Student: Which surface of the target does this minibinder cover?

Tutor: Several strands and the loops beside them, on a phage protein from Desulfobacteraceae. The binder's third helix lies against them, with some contact from the first two.

Student: The target sequence is MTTSLQLIEQIRTALANDTAVTAWCVEHFGKPHTVFIDVDERHPPDPSTDYPAIVVTGLSQVRGDSHRDLAWELEIGVGVVNEEIVESGNTKTMTGFCQAETLRELAENAIYRAGIGSVTTRAESGSASFFPLFISGSVIPITQLKSTRRAMPV

The starting binder is SKHEEKIKELKKELNKLSREIREEKDKEKREKLQEKFKKVMKEFIYWLKNFFGNRLQAKLEIPAVLALYAFLEGL

Computed backbone of the complex, before any changes:
Amino acid sequence: MTTSLQLIEQIRTALANDTAVTAWCVEHFGKPHTVFIDVDERHPPDPSTDYPAIVVTGLSQVRGDSHRDLAWELEIGVGVVNEEIVESGNTKTMTGFCQAETLRELAENAIYRAGIGSVTTRAESGSASFFPLFISGSVIPITQLKSTRRAMPV
Amino acid sequence: SKHEEKIKELKKELNKLSREIREEKDKEKREKLQEKFKKVMKEFIYWLKNFFGNRLQAKLEIPAVLALYAFLEGL
């Protein structure tokens, strides 16, 4: 029987072991990412050791009247530290903003590849920037059908 | 809303203090700025938690500001 705890473990495993996420983080930061199952303000991720970071900040089961669906909302965040500012003409680009957006997409794709259910691309997203800290995050709806067409008794 | 305006004001102050800390060369003055940052940060987190605690934005902002504080302490 799949529980919310089992689902959290599937999500943790998908994020921690995804080779595209790891390869990108090693390429751009010289180290793999660190995955957190929630964070506490008294024990925050350490910018010097734990970034790039991916954080599972929530998993909620949405009660609906749909007789076909078990619905979840997964909340994730990602973070990078980058002091680089690139100036070109009248544009100043904080590289960390772009990297956080890329890491968010990679984390989303790791979840999609896990095959945990029907995952829609209609994710709510947002960002939080406190230079040189760049955070991005998503609310990812995950839908699992309650009924299937598999082997129903005749 | 009044709560959203307060949070925006606190965030502006945090970013101003962050710049001042990063630019301050005198260790004693920098430590005083860091203490002020911590006080404003605690108020910012309090407001986010009490009025917007279940919103994605608050769940991103709280760890972000805590990470910034830790980064500034390492300077």

Tutor: Every structure and outcome here is a computed prediction, not a laboratory measurement. Each step is compared with the template, the best design so far.

Student: What does Val65Asp do, in the third helix?

Tutor: It ranks far worse. Val65 packs against the target's Phe130, and with aspartate no reliable binding mode emerges. A charge probably suits that aromatic neighbour poorly.

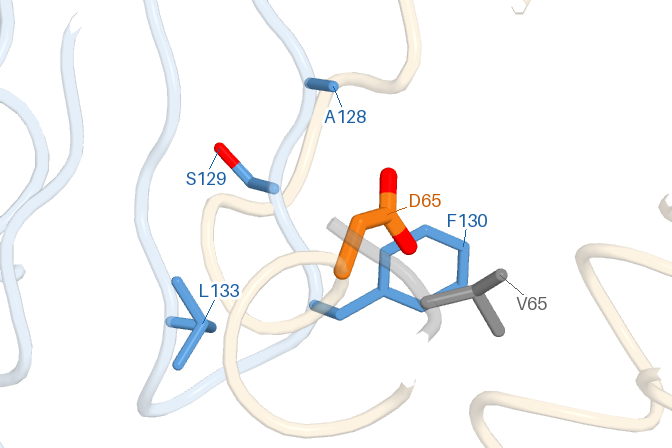
Val65Asp laid onto the template's pose near target Phe130, with the old side chain gray, the new one orange and target residues blue. The close-ups each come from a single predicted structure, whose polar contacts are dashed; only those that persist from model to model count as bonds in the text.

Student: And Lys11Glu with Arg22Ala, in the first helix?

Tutor: The pair is predicted to be highly damaging. Lys11 rests on target Phe130 and Arg22 on target Phe131. The variant cannot be placed confidently, and either substitution could be responsible.

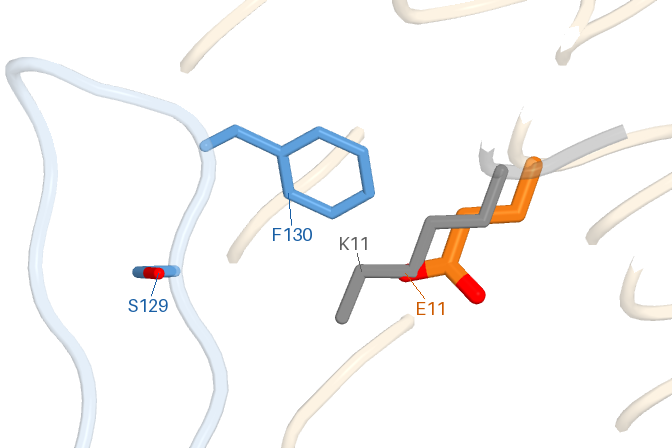
Lys11Glu beside target Ser129 and Phe130.

Student: What about Asn15Tyr with Glu61Val?

Tutor: This also ranks far worse. In the template, Asn15 grazes target Ser129 and Phe130, while Glu61 lies against target Ala128. The variant's placement is uncertain, so contacts cannot explain the drop.

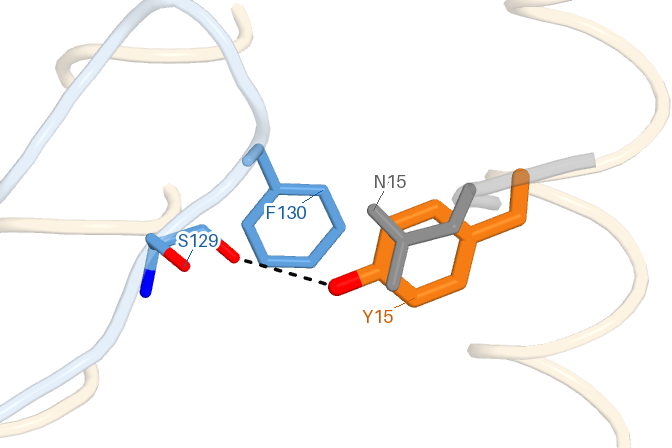
Asn15Tyr near target Ser129 and Phe130.

Student: Lys11Ile with Leu60Ile?

Tutor: Severe damage is predicted, with no dependable pose. Leu60 lies across the target's Gly126, Ser127 and Ile135 through Gly137. Isoleucine branches nearer the backbone and may fit that flat patch badly, but Lys11 changes too.

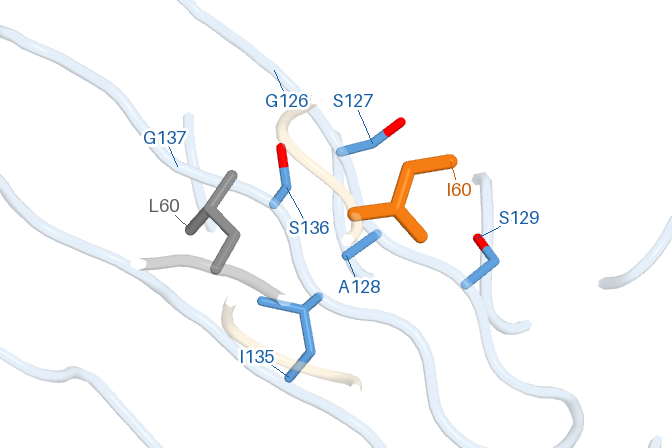
Leu60Ile laid onto the template's pose by target Gly126, Ile135 and Gly137.

Student: How does Leu56Gly fare?

Tutor: It ranks worse. Leu56, in the third helix, covers target Glu124, Ser125, Ser138 and Val139. Glycine gives that up for a backbone hydrogen bond to target Glu75, which apparently cannot make up for the packing.

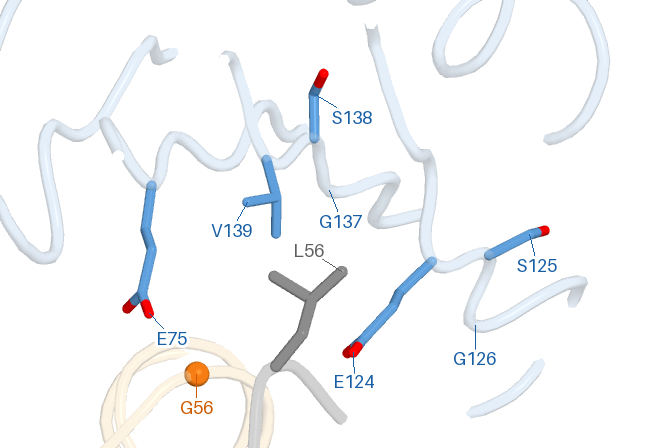
Leu56Gly among target Glu75, Glu124, Ser138 and Val139.

Student: Lys11Trp together with Leu68Ser?

Tutor: That combination ranks far worse. Both original residues touch target Phe130, and the variant finds no convincing position. Added bulk at 11 or lost hydrophobic surface at 68 could each upset the ring's surroundings.

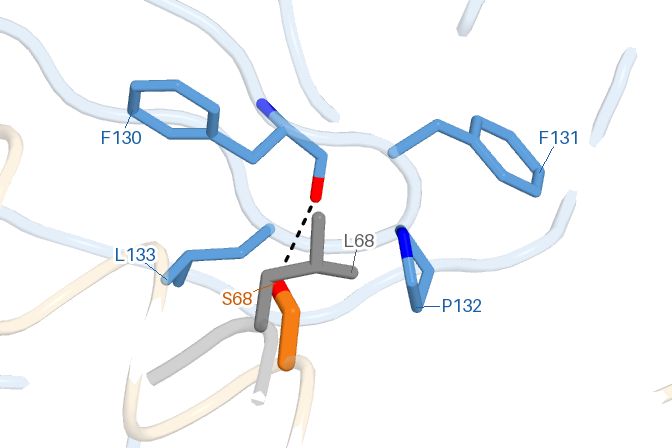
Leu68Ser near target Phe130 and Leu133.

Student: And Leu14Trp, in the first helix?

Tutor: It is predicted to be damaging. Tryptophan keeps leucine's contact with target Phe130, and binder Glu61 gains one, but binder Lys11 and Phe44 lose theirs. The larger side chain seems to crowd out its neighbours.

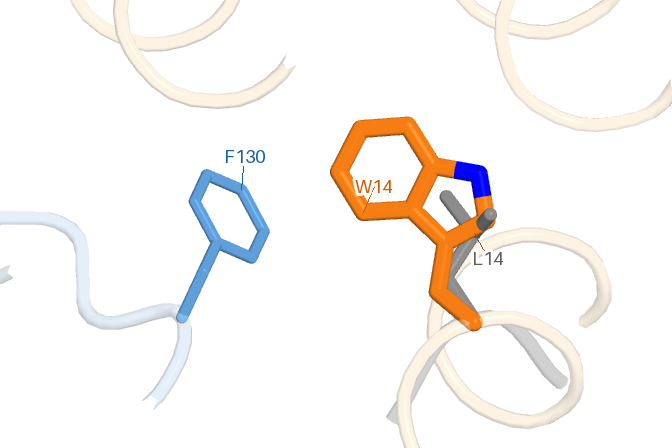
Leu14Trp next to target Phe130.

Student: What happens with Lys11Leu and Ala67Leu?

Tutor: The design ranks far worse and lacks a trustworthy pose. Ala67 sits against target Tyr51 and Leu133, where leucine may not fit. Replacing Lys11 beside target Phe130 clouds that reading.

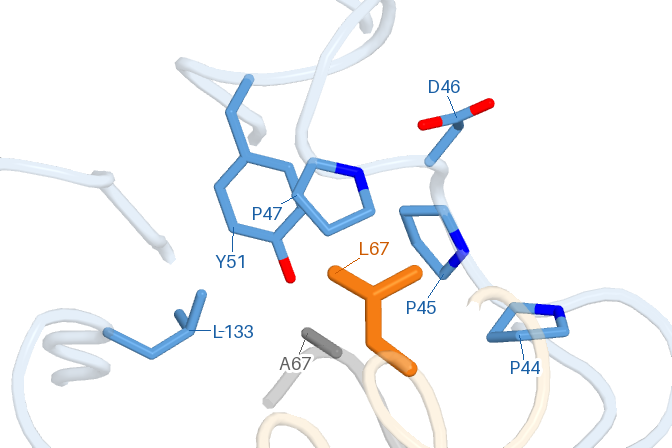
Ala67Leu laid onto the template's pose near target Pro47, Tyr51 and Leu133.

Student: Leu66Asn?

Tutor: It is predicted to be very damaging. Leu66 leans on the target's loop residues Glu41 and Pro44, and the variant has no clear placement. A shorter, polar side chain presumably cannot supply the same packing.

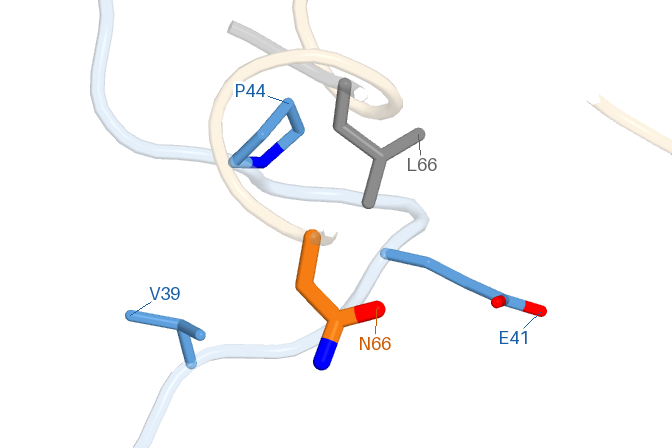
Leu66Asn laid onto the template's pose by target Glu41 and Pro44.

Student: What about Ala67Gly?

Tutor: It ranks better and becomes the template. Where alanine presses on target Tyr51 and Leu133, glycine only brushes them. Binder Lys11 gains a hydrogen bond to the backbone of target Ser129, and binder Ala64 reaches target Ala128, though binder Leu60 leaves target Ser136. Removing the methyl may let the helix settle differently.

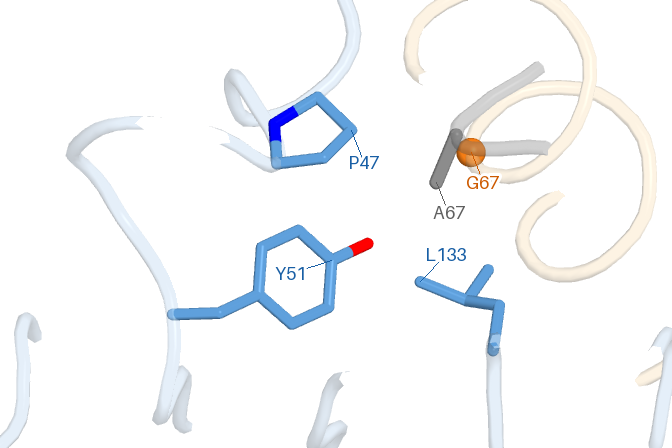
Ala67Gly facing target Pro47, Tyr51 and Leu133.

Student: And Leu60Phe?

Tutor: Heavy damage is predicted. The ring trades target Gly126 and Ser127 for Ile76 and Gly77. Binder Lys11 and Gln57 lose their hydrogen bonds to the backbones of target Ser129 and Ser127, suggesting that the bulk pushes the binder off that strand.

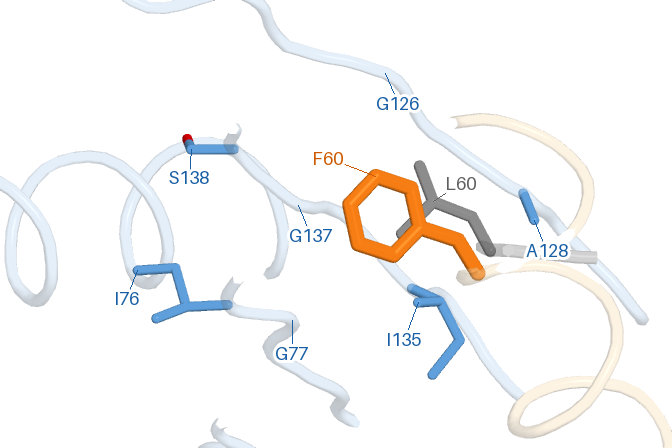
Leu60Phe among target Ile76, Gly77, Ile135 and Gly137.

Student: How about Ala64Tyr?

Tutor: It ranks far worse. Ala64 nestles among target Ala128, Phe130 and Ile135, and with tyrosine the complex is no longer predicted confidently. There is probably no room for a ring.

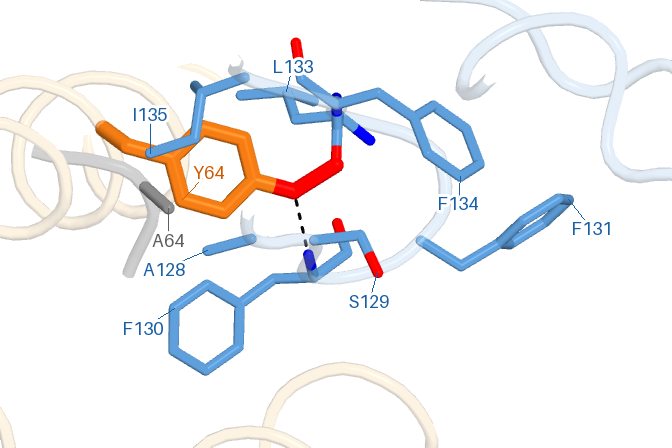
Ala64Tyr by target Ala128, Phe130 and Ile135.

Student: Ala70Lys with Phe71Tyr, late in the third helix?

Tutor: Together they are predicted to be advantageous, and both enter the template. Lysine keeps alanine's contact with target Pro47 and extends to Asp46. Tyrosine retains phenylalanine's packing on target Pro47, Val81 and Pro132, adds Leu133, and hydrogen-bonds to Glu83. Both seem suited to these acidic loops, but their contributions cannot be separated.

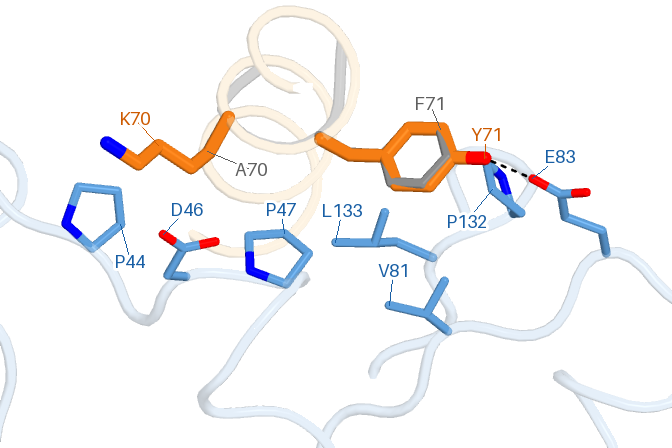
Ala70Lys and Phe71Tyr with target Asp46, Pro47, Glu83 and Pro132.

Student: What does Pro63Met do?

Tutor: It ranks better, so it is carried forward. Proline makes no consistent contact in the template, whereas methionine reaches target Val55, Gly77, Val78 and Ile135. Its flexible, nonpolar chain likely fills unused space over the strands, and removing proline may also steady the helix.

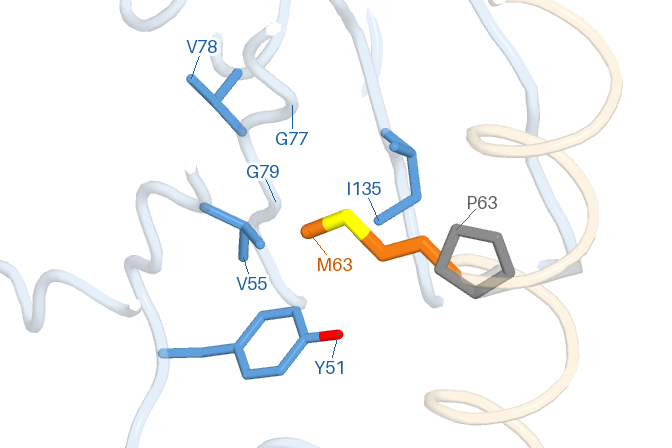
Pro63Met by target Val55, Gly77, Val78 and Ile135.

Student: And Leu68Phe?

Tutor: It is predicted to be tolerated, without gain, so leucine stays. Either side chain packs on target Phe130, although with phenylalanine, binder Lys11 and Asn15 lose touch with that ring, and Lys11 loses its hydrogen bond to target Ser129.

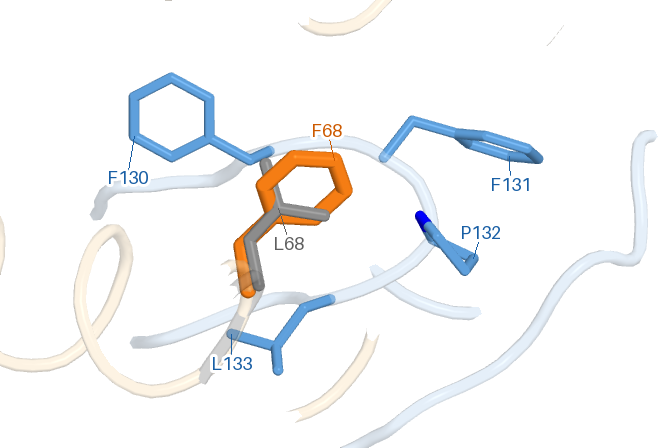
Leu68Phe near target Phe130 and Leu133.

Student: Lys59Arg with Tyr71Trp?

Tutor: The ranking is about level, and the template stands. Arginine preserves the salt bridge to target Glu75 but drops the hydrogen bond to target Thr57's backbone. Tryptophan packs against target Glu83 instead of hydrogen-bonding to it, and leaves Val81. Keeping the charge and a ring appears sufficient.

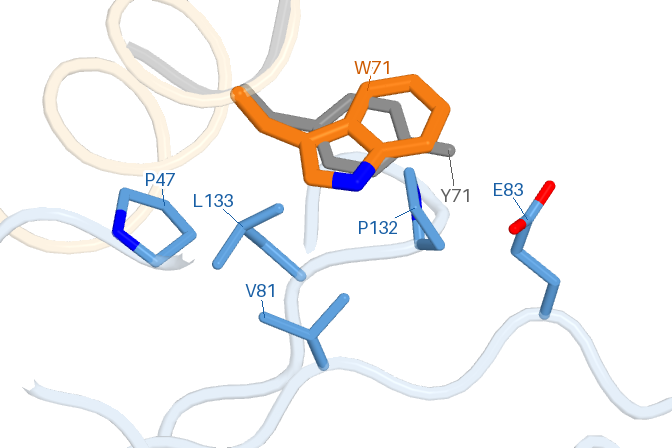
Tyr71Trp among target Pro47, Glu83, Pro132 and Leu133.

Student: What about Lys49Ser, in the second helix?

Tutor: This is predicted to be tolerated, with no real change, and is not adopted. Serine loses lysine's salt bridge to target Glu41 and forms no lasting contact, so that bridge seems to contribute little.

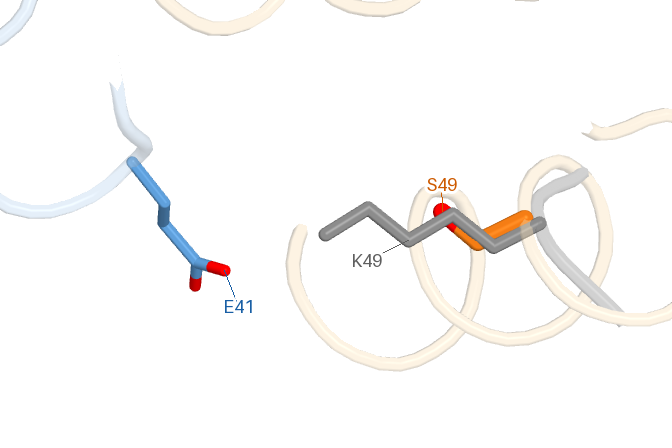
Lys49Ser near target Glu41.

Student: Which design is best overall?

Tutor: The template with Pro63Met, Ala67Gly, Ala70Lys and Phe71Tyr. It ranks far better than the start, and its interface is predicted with confidence.

Its sequence is SKHEEKIKELKKELNKLSREIREEKDKEKREKLQEKFKKVMKEFIYWLKNFFGNRLQAKLEIMAVLGLYKYLEGL

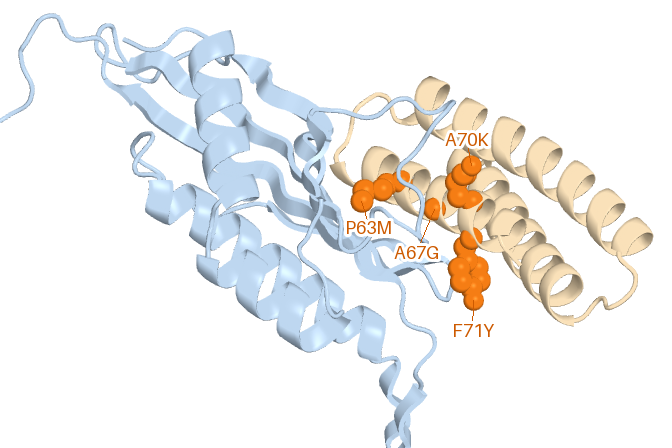
The final complex, with the target pale blue, the binder pale orange and side chains that differ from the start as orange spheres.

Student: So what does this target want from a binder?

Tutor: The predictions favor a closely fitted third helix. On the binder, that means leucine at 56 and 60 over the strands, methionine at 63 reaching toward them, and very small residues at 64 and 67. Nonpolar side chains at binder 14, 65 and 68 surround the target's Phe130. The target's loops suit leucine at binder 66 and lysine at 70 paired with an aromatic residue at 71, while target Glu75 pairs with a positive charge at 59.

Avoid larger rings at binder 14, 60 and 64, glycine at 56, aspartate at 65 and asparagine at 66. Keeping Lys11 is prudent, since every variant replacing it ranks far worse, though each also carries another substitution. The salt bridge from binder Lys49 appears dispensable.